# Substitutions in a minibinder against LptC

The target is the LPS export ABC transporter periplasmic protein LptC.

Target sequence (possibly one domain): MSLFAIILAILGTQDPYMFNFKSYNLDIKNIQANEITVYELNSSSVNSSFMALSWSRYKDKDVFYDFKAFYPDYNVSSLVLNIFEDKAEFQGNVNYEDINQTRINAQEVFYNIKDKNITSDKEFYVYKGTDIIFGQKLEYDMINKKLKIMGAKAWLGE

Starting minibinder: DIIVIEFKLKDGKYYYIQLEKDENGNLVVRVLISDEKRPINKELLKELEEVTVEEAVEILKRVL

In silico complex, binder last:
Amino acid sequence: MSLFAIILAILGTQDPYMFNFKSYNLDIKNIQANEITVYELNSSSVNSSFMALSWSRYKDKDVFYDFKAFYPDYNVSSLVLNIFEDKAEFQGNVNYEDINQTRINAQEVFYNIKDKNITSDKEFYVYKGTDIIFGQKLEYDMINKKLKIMGAKAWLGE
Amino acid sequence: DIIVIEFKLKDGKYYYIQLEKDENGNLVVRVLISDEKRPINKELLKELEEVTVEEAVEILKRVL
Repeated sequence: MSLFAIILAILGTQDPYMFNFKSYNLDIKNIQANEITVYELNSSSVNSSFMALSWSRYKDKDVFYDFKAFYPDYNVSSLVLNIFEDKAEFQGNVNYEDINQTRINAQEVFYNIKDKNITSDKEFYVYKGTDIIFGQKLEYDMINKKLKIMGAKAWLGE
Repeated sequence: DIIVIEFKLKDGKYYYIQLEKDENGNLVVRVLISDEKRPINKELLKELEEVTVEEAVEILKRVL
């Protein structure tokens, strides 16, 4: 599995709001809230958090504006996060950064939760140390561990 | 695994919802409504009051 696939898989498997809120079956319609933060706690300490400036719940999706998520080993942000029953869409200046100095910048990332499939149809960059990798389109099948990058270019430093 | 959700509604108040599954997998919900933003700590967790899922939904429907 390439470094890209591992990083994108982390983005797709660490959605604490979607899995926890939906799995607890709070059937609340038509929410409009501000300053939402979702905390995952262990022994009364915050282990991870997910926040947005606003949260709008519609019949078929939740929309979060100015989304940020903080996990022990990485963080993720986007201008918009749409969460559907079976998928999540990260849109606008999608940023990932971890403690291993890997950074990803993408314009959009789509995660199909049931199919375990991560895609992006727009240009993205991965930075690791002095290495830079660029791609124009991405597909990652997490089940078969099959990664496709179209238009790939790499600048390997050192 | 305890999930705490904090958000602000139109009434200007902060809503704290704690979600937890007990040993049988049943959902346990606790709620606190506060006029001010609260730090997430042991004191806050002690102030949350257990409600049924139906009661939590009813509380939120009144302000949404």

All structures and binding changes described here are computer predictions, with no measurements behind them.

## Trial 1: F7M and L19F

F7M with L19F leaves computed binding about level with the starting design, which remains the reference. In the binder's first strand, Met7 covers the same target residues as Phe7: Ala33, Ile36 and Trp55. In its second strand, Phe19 reaches the target's Phe21 as the pose shifts. The patch under position 7 seems to accept a flexible hydrophobic side chain in place of a ring.

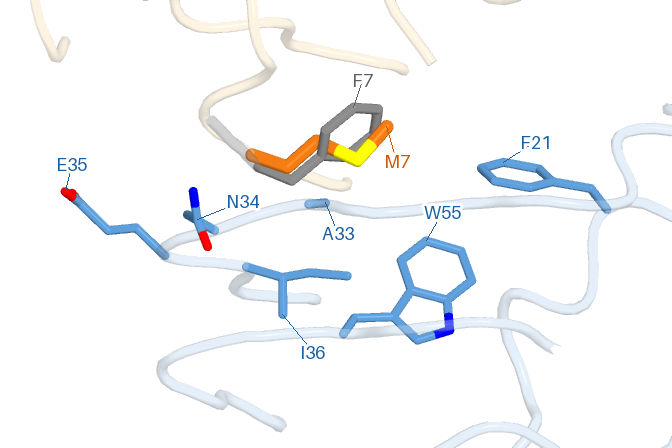
F7M near the target's Ala33, Ile36 and Trp55, with the old side chain gray, the new one orange and target residues blue. Each close-up shows one of several predicted models, with close polar atoms joined by dashes; the description keeps to bonds found in a majority of the models.

## Trial 2: E6D and F7L

With E6D and F7L, the modelled interaction hardly changes, and neither is kept. The pose moves, but the binder's Asp6 retains the hydrogen bond to the target's Thr37, a backbone link that needs no particular side chain. Leu7, like methionine, takes over the packing against the target's Ala33, Ile36 and Trp55.

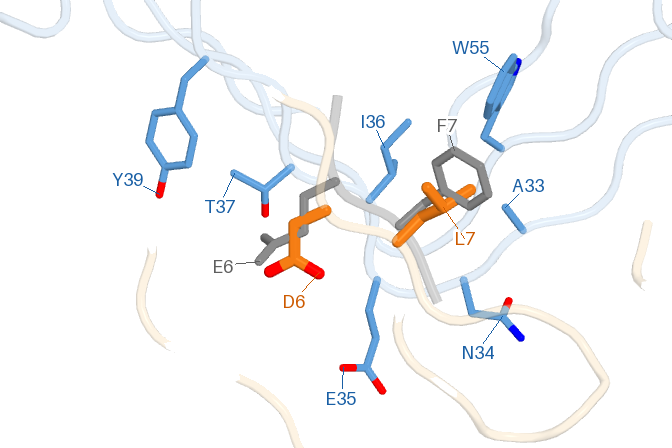
F7L and E6D beside the target's Ala33, Ile36, Thr37 and Trp55.

## Trial 3: E20K and L45V

The pair E20K and L45V is expected to hurt, so it is dropped. Binder position 20, in the second strand, has no lasting target contact with either charge. Leu45, in the first helix, rests on the target's Leu41, which the shorter valine no longer reaches. The binder's Ile2 and Val4 also lose their packing on Leu41, and this wider loosening may explain the result.

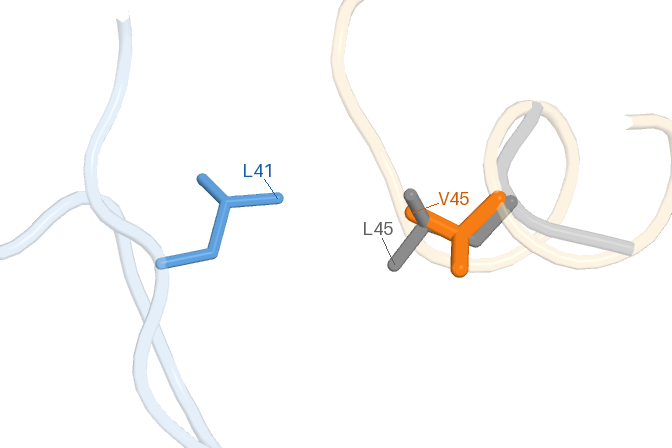
L45V and the target's Leu41, with the old binder overlaid on the new pose.

## Trial 4: D1A and V57W

D1A and V57W make little predicted difference, and the reference stands. At the binder's N-terminus, Asp1 lies near the similarly charged Glu40 of the target; alanine removes that pairing and packs against the glutamate. In the second helix, the large Trp57 reaches the target's Tyr24 in an altered pose. Both changes look favorable, so the contacts do not explain the lack of gain.

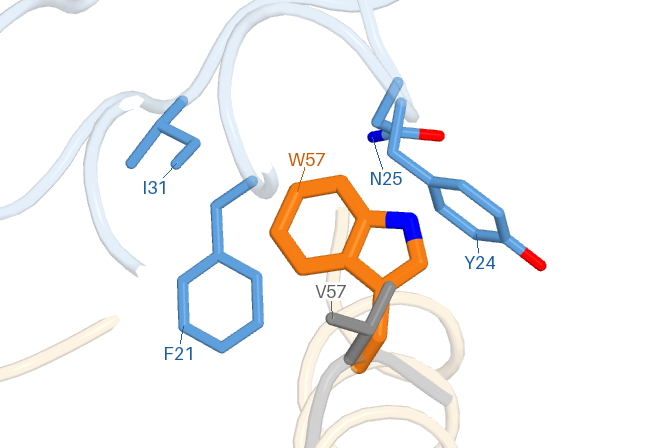
V57W near the target's Phe21, Tyr24, Asn25 and Ile31.

## Trial 5: D1E and L45E

Computed binding holds steady with D1E and L45E, which are set aside. The binder's Glu1 packs against the target's Glu40 but still brings like charges together. Glu45 gives up the contact with the target's Leu41, while Ile2 and Val4 keep theirs. Compared with trial 3, this suggests that Leu45's own contact is dispensable if the strand still holds Leu41.

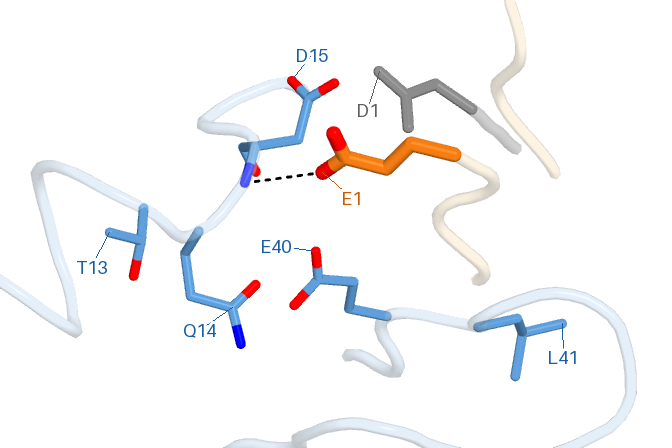
D1E beside the target's Glu40 and Leu41.

## Trial 6: I3H and I5Q

I3H together with I5Q is predicted to impair binding severely, and both are discarded. In the reference's first strand, Ile3 lies against the target's Glu40, and Ile5 against its Ile36 and Val38. The variant cannot be placed reliably on the target. Isoleucine is hydrophobic and favors strands, so the polar replacements may undermine both packing and strand shape.

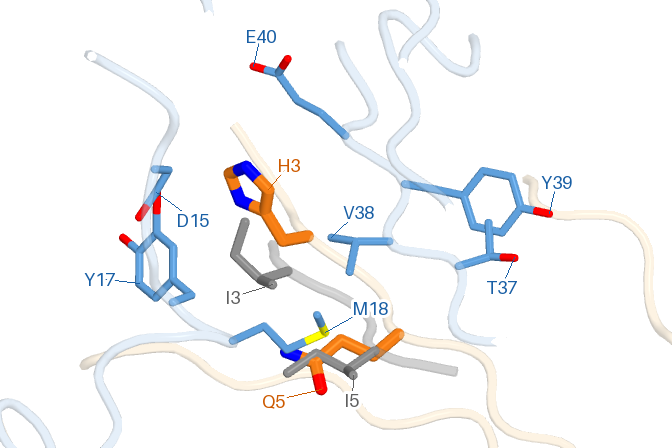
I3H and I5Q near the target's Thr37, Val38, Tyr39 and Glu40.

## Trial 7: I3A and K8E

The modelled interaction gets weaker with I3A and K8E, so the reference stays. In a shifted pose, the binder's small Ala3 loses the target's Glu40 and only grazes Tyr39. Glu8 keeps its backbone bond to the target's Asn34, but puts a negative charge beside Glu35 where Lys8 forms a salt bridge. The binder's Tyr14 also loses its hydrogen bond to Glu35. This trial alone cannot say which substitution is responsible.

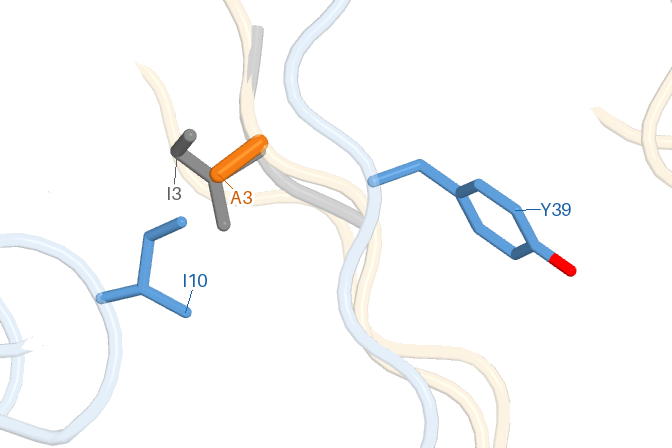
I3A with the target's Ile10 and Tyr39.

## Trial 8: I2W and F7Y

Combining I2W and F7Y lowers computed binding, and neither carries forward. The binder's Trp2 preserves the backbone bond and packing with the target's Leu41, and extends to Asn42 and Ser43. However, Tyr7 loses the target's Trp55, and Ile3 comes away from Glu40. The added hydroxyl may suit the nonpolar patch poorly, or the bulky tryptophan may disturb the strand's end.

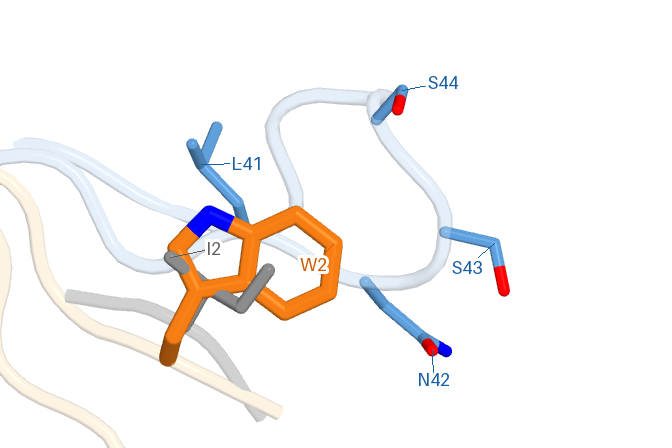
I2W alongside the target's Leu41, Asn42, Ser43 and Ser44.

## Trial 9: I40S and V53I

I40S and V53I are expected to hurt and are not kept. The binder's loop residue Ile40 covers the target's Tyr39 and Leu41, whereas the small, polar serine touches only Tyr39. Ile53, in the second helix, just brushes the target's Tyr24 and Asn25. As the pose moves, the binder's Lys42 gains contact with the target's Ser43, but Ile2 and Val4 stop packing on Leu41, probably the greater cost.

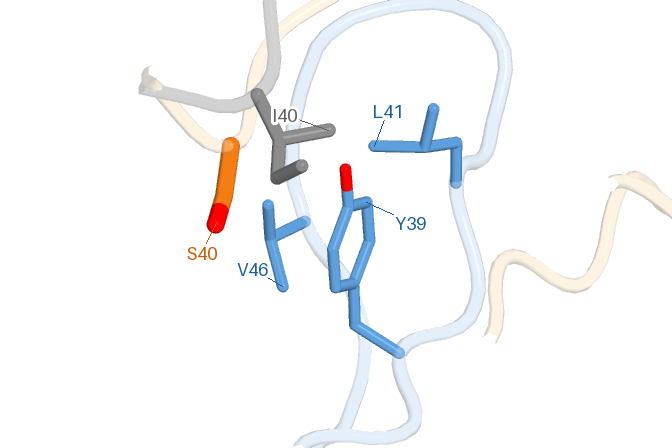
I40S facing the target's Tyr39, Leu41 and Val46.

## Trial 10: D1K and K61H

With D1K and K61H, computed binding goes up, and this design becomes the reference. The binder's Lys1 packs on the target's Glu40, putting a positive charge where a negative one was. In the second helix, His61 meets the target's Leu26, where Lys61 has no lasting contact, and the adjusted pose brings Val57 onto the target's Tyr24. Since removing the negative charge brings no net gain in trial 4, the positive charge, the helix contacts or both may be responsible.

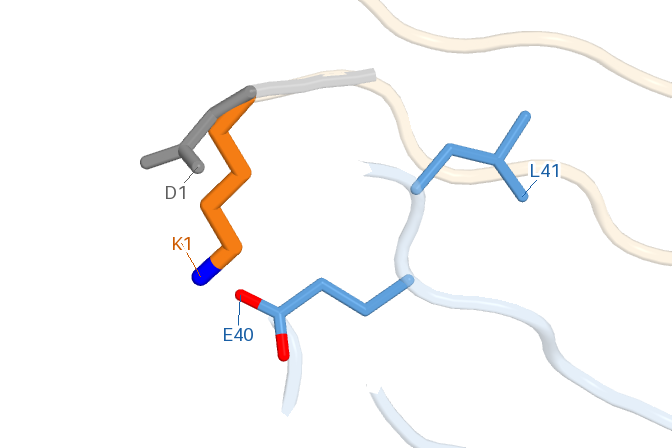
D1K next to the target's Glu40 and Leu41, with the old binder overlaid on the new pose.

## Trial 11: I3F and L19W

I3F plus L19W makes the modelled interaction much weaker, and both are dropped. The binder's Phe3 still touches the target's Glu40, and Trp19 gains the target's Tyr17. Elsewhere, Val4 loses the target's Leu41, and Val57 leaves Tyr24 to join His61 on the target's Ile28. The large rings may reach new partners at the expense of the existing fit.

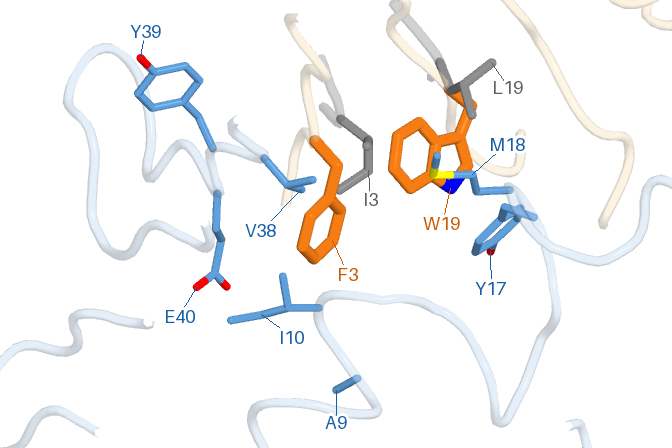
I3F and L19W near the target's Tyr17, Met18, Val38 and Glu40.

## Trial 12: K37E and H61R

Computed binding falls sharply with K37E and H61R, leaving the reference in place. The binder's loop residue Lys37 lightly touches the target's Glu35; a glutamate there, which would be repelled, makes no lasting contact. Arg61 gives up histidine's packing on the target's Leu26 and merely skims Asn25. The binder's Val4 and Leu45 also lose Leu41, and Val57 loses Tyr24, so the damage appears to spread across the interface.

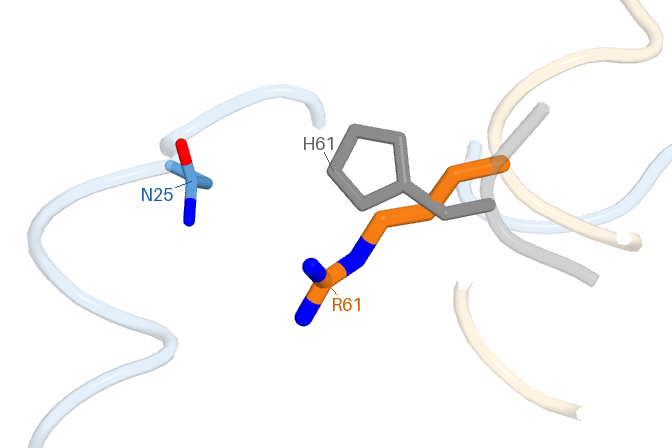
H61R and the target's Asn25.

## Trial 13: I2Q and K21V

I2Q and K21V are predicted to impair binding and are rejected. The binder's Gln2 keeps the backbone bond and packing with the target's Leu41, while Val21, in the second strand, finds the target's Met18. The shifted pose adds contacts with the target's Ile7, Leu11 and Ile28, but the binder's Val4, Ile40 and Leu45 all leave Leu41. A polar residue may be a poor member of that hydrophobic cluster.

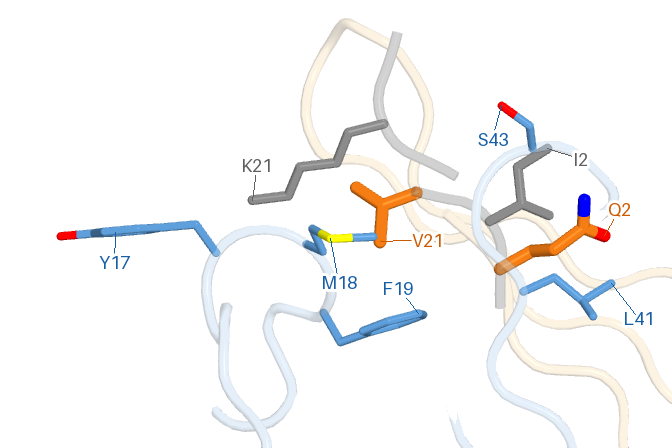
I2Q and K21V near the target's Tyr17, Met18, Leu41 and Ser43.

## Trial 14: F7L and L27F

Pairing F7L with L27F weakens the modelled interaction, so the reference is unchanged. Here the binder's Phe7 touches the target's Ala33 and Ile36, while Leu7 touches Ile36 and Trp55. In the third strand, Phe27 meets the target's Tyr24 in place of Tyr17, and the pose moves. F7L is tolerated in trial 2, which casts suspicion on L27F, though the background differs and the contacts offer no clear cause.

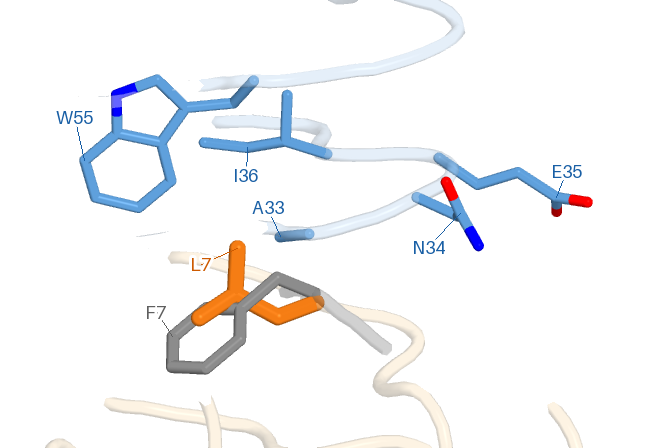
F7L beside the target's Ala33, Ile36 and Trp55.

## Trial 15: K1F and V4E

K1F with V4E is expected to hurt, and neither is retained. The binder's Phe1 packs on the target's Glu40 without offering an opposite charge. Glu4 keeps the backbone bond to the target's Tyr39 but places a charge against the nonpolar Leu41. In the changed pose, the binder's Ile40 and Leu45 lose Leu41, and Val57 loses Tyr24. New contacts with the target's Tyr24, Leu26 and Ile28 apparently fail to compensate.

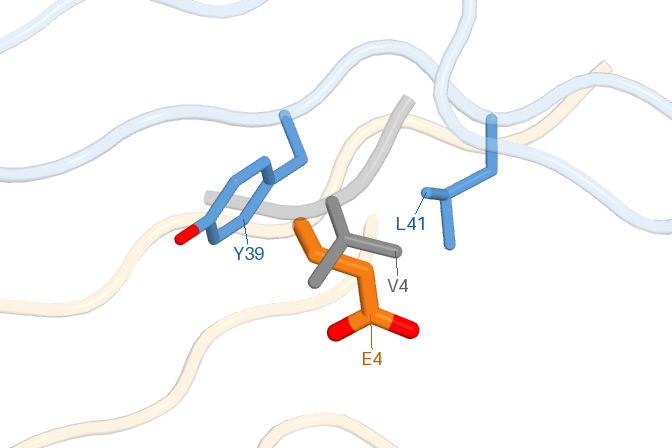
V4E against the target's Tyr39 and Leu41.

## Trial 16: V53P and L60M

V53P and L60M are predicted to improve binding, and both enter the reference. Both lie in the binder's second helix. Pro53 trades a faint touch on the target's Tyr24 for equally faint ones on Asn25 and Leu26, while the longer Met60 reaches the target's Ile28, which leucine misses.

The pose shifts so that the binder's Leu19 and Lys21 replace Val57 on Tyr24, Glu6 gains a hydrogen bond to the target's Tyr39, and Lys1 forms a salt bridge with Glu40. Methionine's packing and proline's rigid backbone could each contribute.

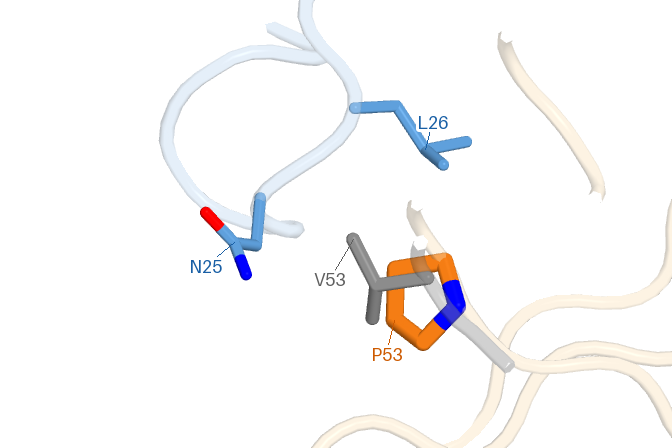
V53P near the target's Asn25 and Leu26, with the old binder overlaid on the new pose.

## Trial 17: K1G and I40P

With K1G and I40P, computed binding goes down steeply, and the pair is discarded. The binder's Gly1 has no side chain to bridge to the target's Glu40. Pro40 retains the target's Tyr39 and Val46 but loses Leu41. The binder moves, gaining contacts between its C-terminal end and the target's Trp55 and Arg57. Meanwhile Val4 loses Leu41, Ile5 loses Ile36, and Glu6 loses its bond to Tyr39, which suggests a poorly seated first strand.

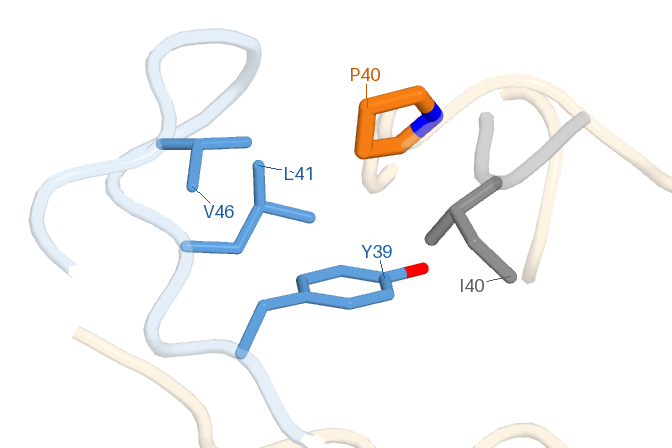
I40P facing the target's Tyr39, Leu41 and Val46.

## Trial 18: K8E and L9I

K8E and L9I have almost no net effect on the modelled interaction, and the reference is kept. The binder's Glu8 holds the backbone bond to the target's Asn34 but forfeits the Glu35 salt bridge. Ile9 leaves the target's Ala33, which the binder's Leu64 picks up. The hydrogen bonds from Tyr14 to Glu35 and from Glu6 to Tyr39 also disappear. These polar contacts therefore seem dispensable here, making I3A the likelier problem in trial 7.

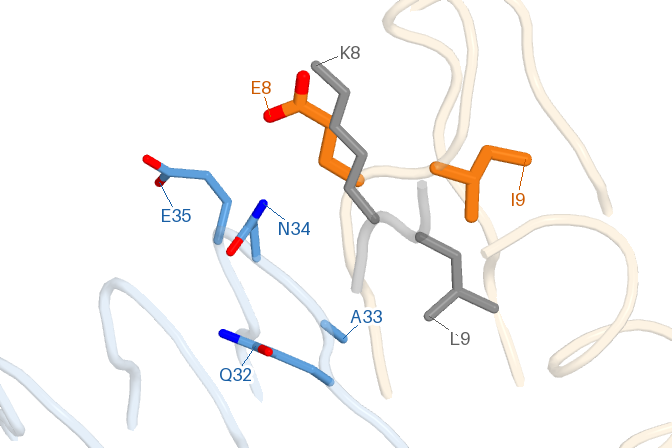
K8E and L9I beside the target's Gln32, Ala33, Asn34 and Glu35.

## Trial 19: V4F and Y14K

V4F and Y14K are expected to hurt badly, and both are dropped. In the reference, Val4 bonds to the backbone of the target's Tyr39 and nestles against Tyr39 and Leu41, while Tyr14 hydrogen-bonds to the target's Glu35. The variant has no dependable bound arrangement. Since Tyr14's bond is lost harmlessly in trial 18, crowding by Phe4 is a plausible cause, although Lys14 could also disturb the binder's fold.

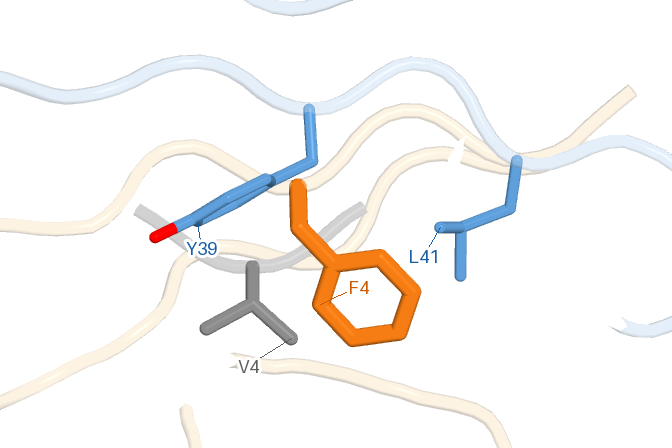
V4F with the target's Tyr39 and Leu41.

## What LptC wants from a binder

The best design is the reference from trial 16, carrying D1K, V53P, L60M and K61H. Its computed binding is far stronger than that of the starting design, and its interface is predicted with confidence.

Final minibinder: KIIVIEFKLKDGKYYYIQLEKDENGNLVVRVLISDEKRPINKELLKELEEVTPEEAVEIMHRVL

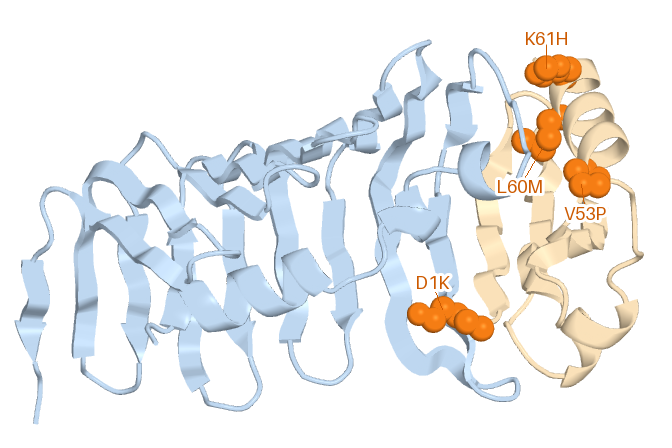
The final complex, with the target pale blue, the binder pale orange and the side chains that differ from the start as orange spheres.

The predictions favor a binder strand paired along the target's strand, with binder positions 2, 4, 6 and 8 forming backbone bonds to Leu41, Tyr39, Thr37 and Asn34. Around the target's Leu41, they favor a compact hydrophobic cluster of Ile2, Val4 and Ile40, with Leu45 more expendable. Every variant that loses Val4's packing on Leu41 is predicted to bind more weakly.

Along the same strand, the predictions favor isoleucine at binder positions 3 and 5, and a nonpolar side chain at position 7 for the target's Ala33, Ile36 and Trp55. Lysine at position 1 complements the target's Glu40, whereas the charge facing Glu35 seems less important. On the second helix, they favor Pro53, Met60 and His61 in combination, along the target's loop from Asn25 to Lys29.

The models argue against charged, polar or oversized residues in the Leu41 cluster, against shrinking or enlarging Ile3, and against gaining peripheral contacts at the cost of the paired strand. Because substitutions come in pairs throughout, each preference at a single position remains an inference.